User: The target is a DUF2007 domain-containing protein from Pseudomonadota: MRVVLTSNNLVQLSFLTALLADAGIEAIVLDTHTSIAEGSAGAIPRRLMVESDDFDRACAVLRDAGEL

The starting nanobody, numbered sequentially along its chain, is: QVQLQESGGGLVQPGGSLRLSCAASGGTLSDGNTSWVRQAPGEGREWVSSILKNGDRTFYADSVKGRFTIARDNVKNTLYLLMDSLKSDDTAVYYCAKGELVGGEPSEMHWGQGTQVTVSS

Advisor: None of these binders has been made or tested, so every structure and binding effect is a prediction.

User: Would ordering S to A at position 50 give me a better binder than I have now?

Advisor: No, the prediction is a roughly equivalent binder. Neither serine nor alanine at this CDR2 position yields a reliable placement on the target, so there are no contacts to compare. The start remains the running best.

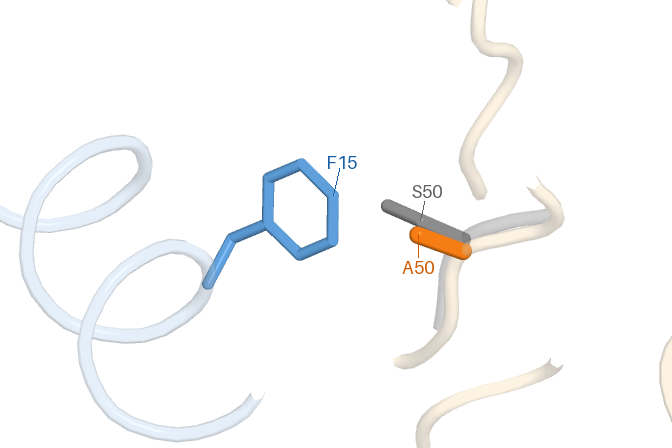
S to A at position 50 near target F15, with the old side chain gray, the new one orange and target residues blue. Dashes in these pictures mark polar contacts in a single prediction; the description keeps to bonds found in a majority of the models.

User: Is the variant with G to K at position 103 a stronger binder than the running best?

Advisor: No, it is predicted to be about equivalent. CDR3 gains a long, positive side chain, but how the nanobody sits on the target stays uncertain.

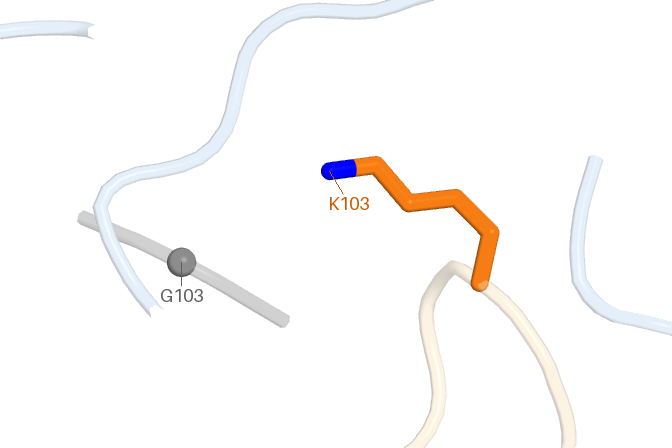
G to K at position 103, with no target residue close enough to draw.

User: Is F to R at position 59 likely to make the binder stickier?

Advisor: No, it is expected to be less sticky. A charge replaces a hydrophobic ring in CDR2. Neither version docks convincingly, so a preference for nonpolar chemistry here is only an inference.

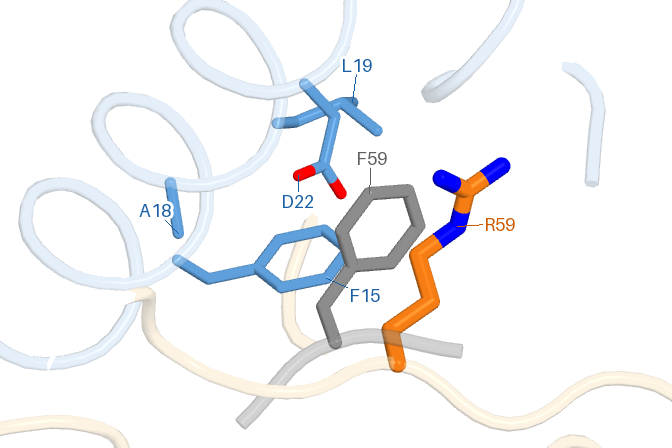
F to R at position 59, with target F15, A18, L19 and D22.

User: After K to Y at position 53 and M to Q at position 109, does the binder attach better?

Advisor: Yes, it is predicted to attach better, and a credible binding arrangement emerges. In CDR2, Y53 hydrogen-bonds to the backbone of target D64 and rests against target A65, which suits a ring tipped with a hydroxyl. In CDR3, Q109 only grazes target N9. The swaps come together, so neither earns the credit alone. Both carry forward into the running best.

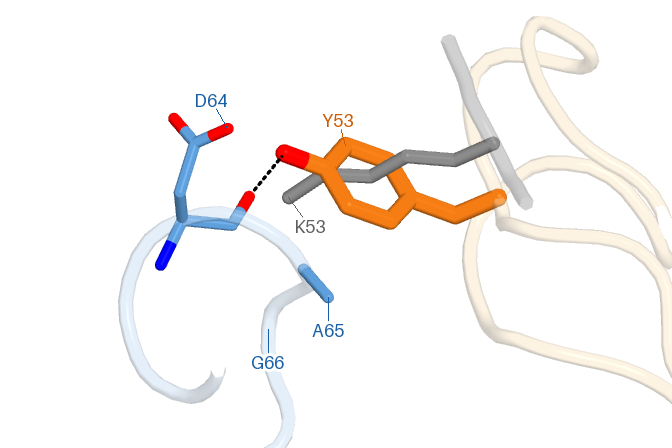
K to Y at position 53, with target D64, A65 and G66.

User: How does G to V at position 103 alter the way the binder recognises the target?

Advisor: Predicted recognition is essentially unchanged. The glycine just brushes target L5 and the valine makes no lasting contact, so little seems to be at stake. G103 stays.

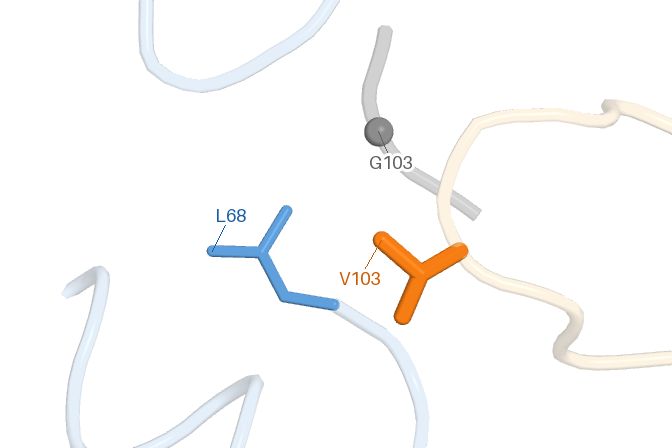
G to V at position 103, with target L68.

User: True or false: S to N at position 107 strengthens binding.

Advisor: False; computed binding is about the same. Neither polar residue holds a contact with the target from this CDR3 position, and the running best keeps its serine.

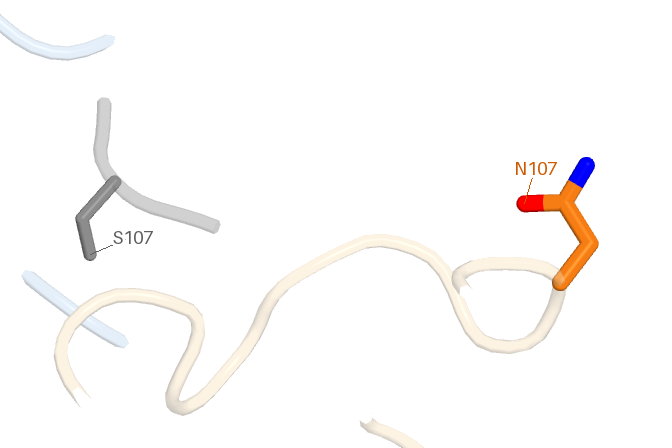
S to N at position 107, with no target residue within drawing range.

User: Would L to Y at position 52 plus R to M at position 57 give me a better binder?

Advisor: No, the prediction is a far worse binder. In the running best's CDR2, L52 lies against target A65 and R57 forms a salt bridge with target D22. The variant has no dependable placement. Methionine cannot pair with that negative charge and tyrosine may crowd its neighbours, but either swap could be responsible.

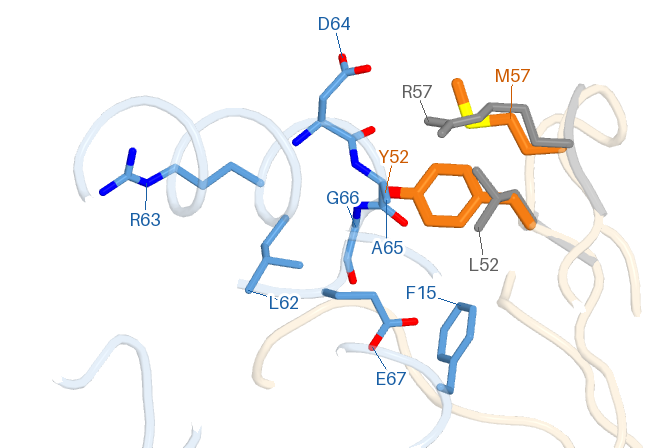
L to Y at position 52 and R to M at position 57, with target F15 and L62 through E67.

User: Is the variant with F to Y at position 59 stronger than the running best?

Advisor: No, it is predicted to be much weaker. Binder F59 nestles against F15, L19 and D22 on a target helix, whereas the tyrosine version finds no clear fit. The only addition is a hydroxyl, which may be costly to bury in this largely nonpolar patch.

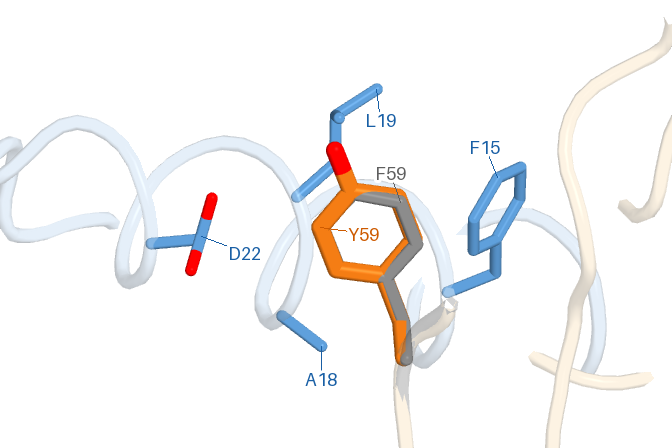
F to Y at position 59, with target F15, A18, L19 and D22.

User: Is F to W at position 59 likely to make the binder stickier?

Advisor: No, it is modelled as less sticky. The phenylalanine's packing against target F15, L19 and D22 gives way to an uncertain arrangement. Tryptophan may be too bulky, although size cannot be the whole story, since the smaller tyrosine fares worse.

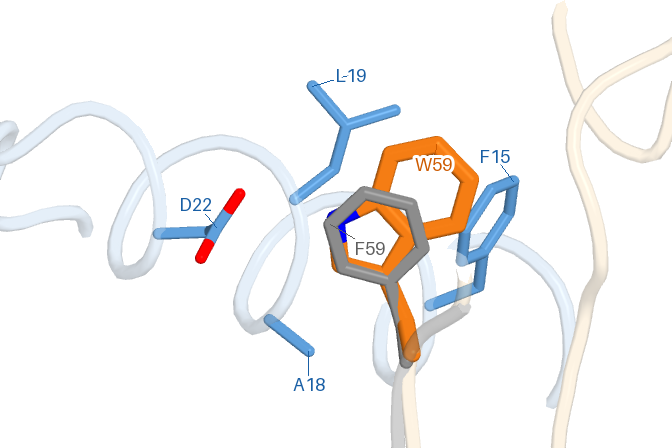
F to W at position 59, with target F15, A18, L19 and D22.

User: After S to M at position 50, does the binder attach better than before?

Advisor: No, it is expected to attach far less well. The binder's small S50 sits against target F15, and with methionine the complex cannot be modelled reliably. There is probably little room beside that ring for a long side chain.

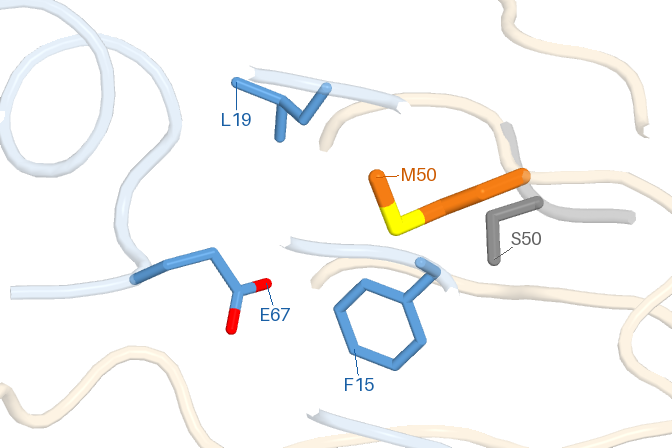
S to M at position 50, with target F15, L19 and E67.

User: How does S to F at position 50 alter recognition?

Advisor: Predicted recognition worsens sharply. Replacing the serine that meets target F15 again leaves no convincing placement. With alanine neutral in the starting design and both large hydrophobic residues harmful here, crowding is the likely explanation.

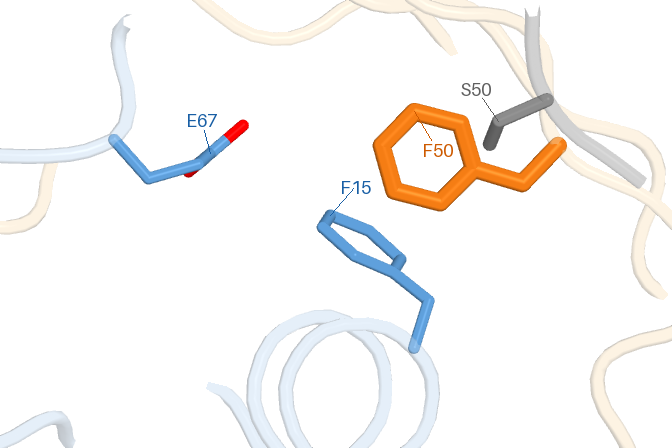
S to F at position 50, with target F15 and E67.

User: True or false: R to T at position 57 strengthens binding.

Advisor: False; computed binding gets much weaker. Short, neutral threonine cannot reproduce the arginine's salt bridge with target D22, and the docking becomes doubtful. Because this swap stands alone, it shows that binder R57 matters in the predictions, plausibly through that charge pair.

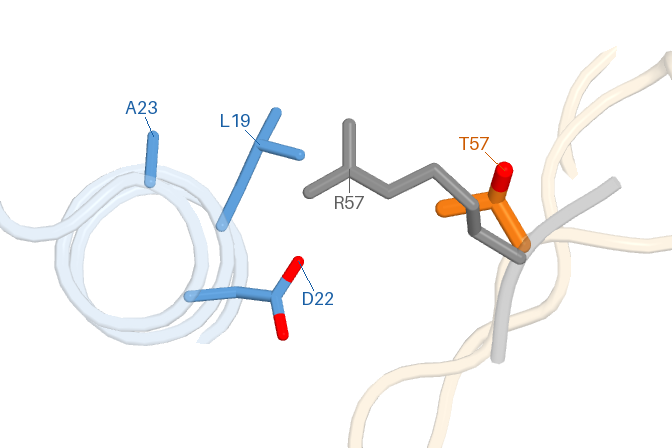
R to T at position 57, with target L19, D22 and A23.

User: Would ordering L to P at position 101 give me a better binder?

Advisor: Yes, the prediction is a better binder. This CDR3 leucine leans on target Q12, while the proline has no stable contact of its own. However, the nanobody shifts on the target, and its V102 now meets target G66. Proline restricts the backbone, so it may help indirectly by shaping the loop. P101 joins the running best.

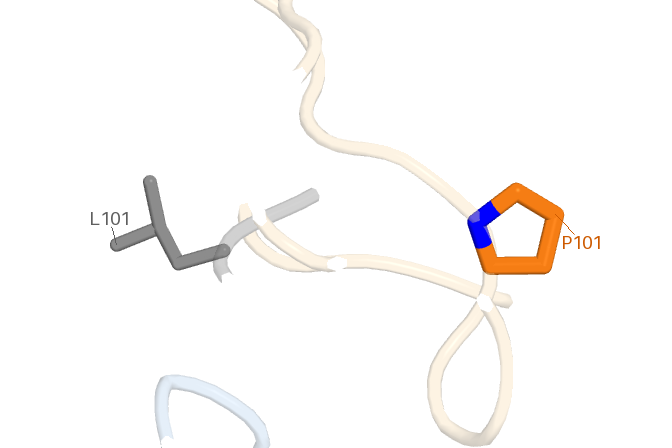
L to P at position 101, with no target residue near enough to show.

User: Is the variant with L to F at position 52 stronger than the running best?

Advisor: No, it is predicted to be weaker. The leucine touches target A65, and the phenylalanine keeps that contact while also reaching target F15 and L19. These contacts do not explain the loss; touching more of the target need not mean fitting it better.

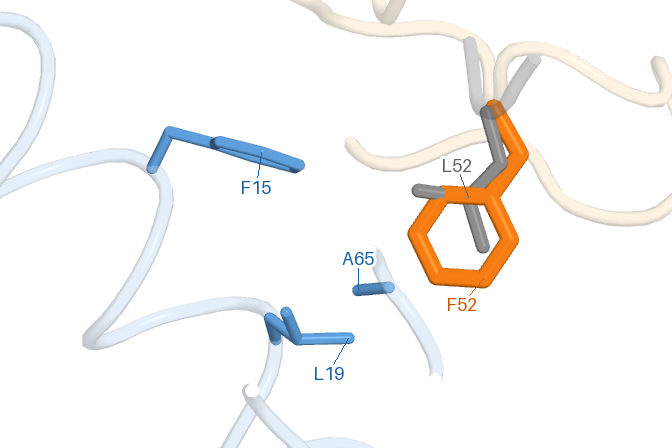
L to F at position 52, with target F15, L19 and A65.

User: Are N to K at position 33 and F to M at position 59 together likely to make the binder stickier?

Advisor: No, it is expected to be far less sticky. In CDR1, N33 hydrogen-bonds to target E67 and the backbone of target A65, while binder F59 covers target F15, L19 and D22. The variant has no trustworthy placement. Lysine may lack the geometry for those bonds, or flexible methionine may pack poorly, but the effects cannot be separated.

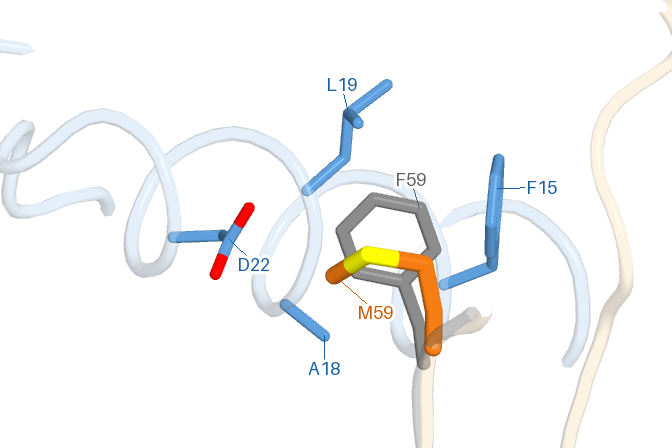
F to M at position 59, with target F15, A18, L19 and D22.

User: After S to F at position 50 and Q to Y at position 109, does the binder attach better?

Advisor: No, it is modelled as attaching much less well. In the running best, S50 adjoins target F15 and Q109 hydrogen-bonds to target N9; with the swaps, no clear arrangement remains. Phenylalanine at position 50 is already very damaging alone, so this says little about tyrosine at 109.

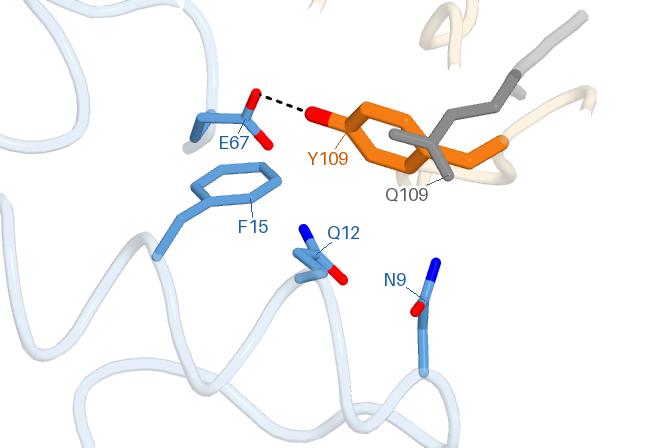
Q to Y at position 109, with target N9, Q12, F15 and E67.

User: How do Y to R at position 53 and D to H at position 56 alter recognition?

Advisor: Predicted recognition worsens. The tyrosine's bond to the target's D64 backbone and its packing against target A65 are exchanged for an arginine hydrogen bond to the A65 backbone. Binder V102 also loses touch with target G66. Position 56 in CDR2 has no persistent contact either way, which makes losing the ring a plausible but unproven cause.

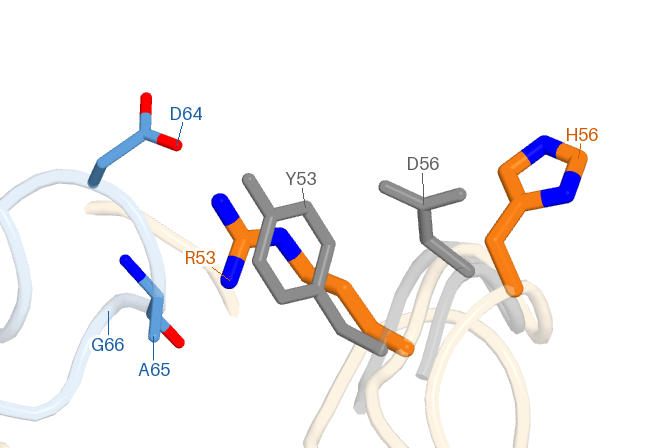
Y to R at position 53 and D to H at position 56, with target D64, A65 and G66.

User: True or false: F to L at position 59 strengthens binding.

Advisor: True, computed binding improves. Leucine keeps the phenylalanine's contacts with target F15, L19 and D22 and adds target A18. Nearby, binder L52 now reaches target F15, and binder R57 lies against target L19. A compact, branched, nonpolar side chain may let CDR2 settle more closely on the helix. L59 enters the running best.

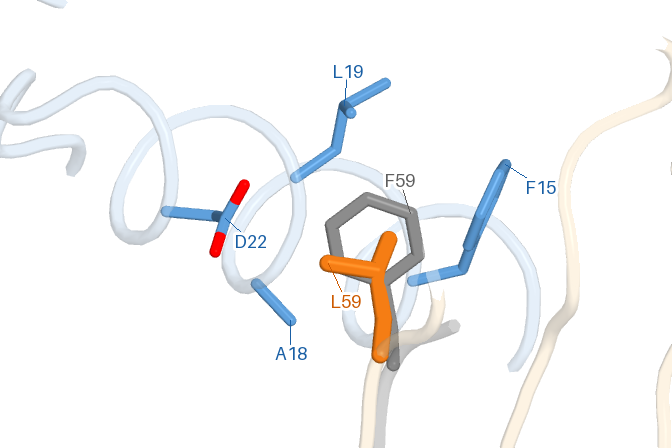
F to L at position 59, with target F15, A18, L19 and D22.

User: Would ordering Q to W at position 109 give me a better binder?

Advisor: Yes, the prediction is a far better binder. In the running best, Q109 no longer holds any contact, whereas tryptophan spreads across target N9, V11 and Q12. Elsewhere, binder N33 meets target F15, binder W111 meets target V11, and the backbone of binder S107 hydrogen-bonds to target N9. The broad ring probably fills space at the start of the helix and helps seat its neighbours. This variant becomes the running best.

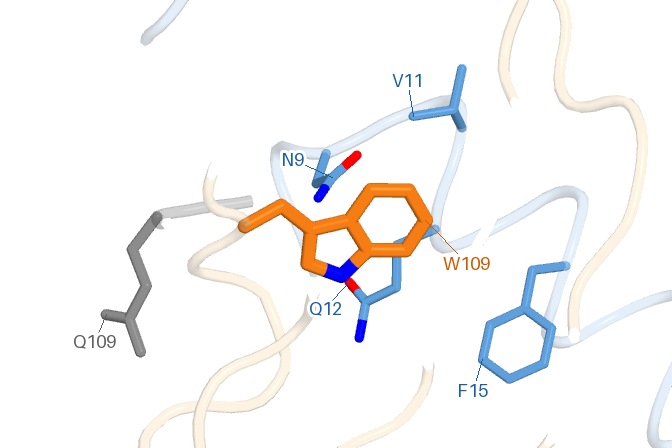
Q to W at position 109, with target N9, V11, Q12 and F15.

User: Which design is best overall, and what does this target want from a binder?

Advisor: The best design is: QVQLQESGGGLVQPGGSLRLSCAASGGTLSDGNTSWVRQAPGEGREWVSSILYNGDRTLYADSVKGRFTIARDNVKNTLYLLMDSLKSDDTAVYYCAKGEPVGGEPSEWHWGQGTQVTVSS

It differs from the start by K to Y at position 53, F to L at position 59, L to P at position 101 and M to W at position 109. It is predicted to bind far better, with a confidently modelled interface.

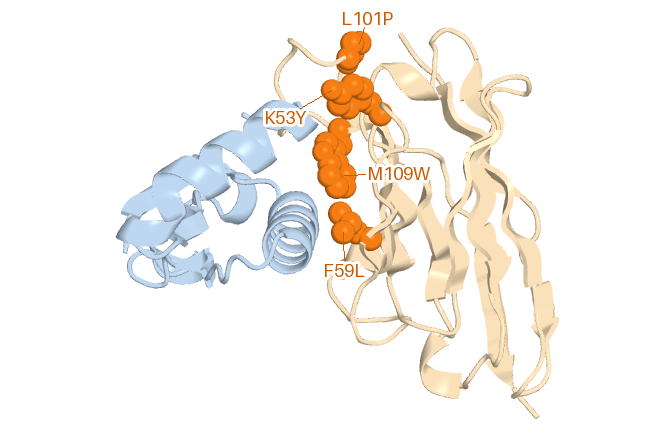
The whole final complex, with the target pale blue, the binder pale orange and the side chains that differ from the start as orange spheres.

The predictions favor hydrophobic cover along the target helix that carries V11, F15 and L19. A large aromatic, binder W109, takes the end near target N9 and Q12, while the compact, nonpolar binder L59 sits on target F15, L19 and D22. The framework contributes too: V37, W47 and W111 gather around target V11, and W47 extends over target S14, F15 and A18. Beside target F15, the binder does best with a small residue at 50 and leucine at 52.

They also favor specific polar partners around that patch. Binder R57 supplies a long, positive side chain for target D22, binder Y53 offers a ring and a hydrogen bond at target A65 and D64, and binder N33 bonds to target E67 and the A65 backbone. In CDR3, proline at 101 appears to help indirectly, with V102 and P106 resting on the target's loop residues G66 and E67.

The swaps to avoid, as predicted, are bulky residues at binder position 50, phenylalanine at 52, loss of the arginine at 57, and arginine, tyrosine or tryptophan at 59. Those tried at 103 and 107 make little difference.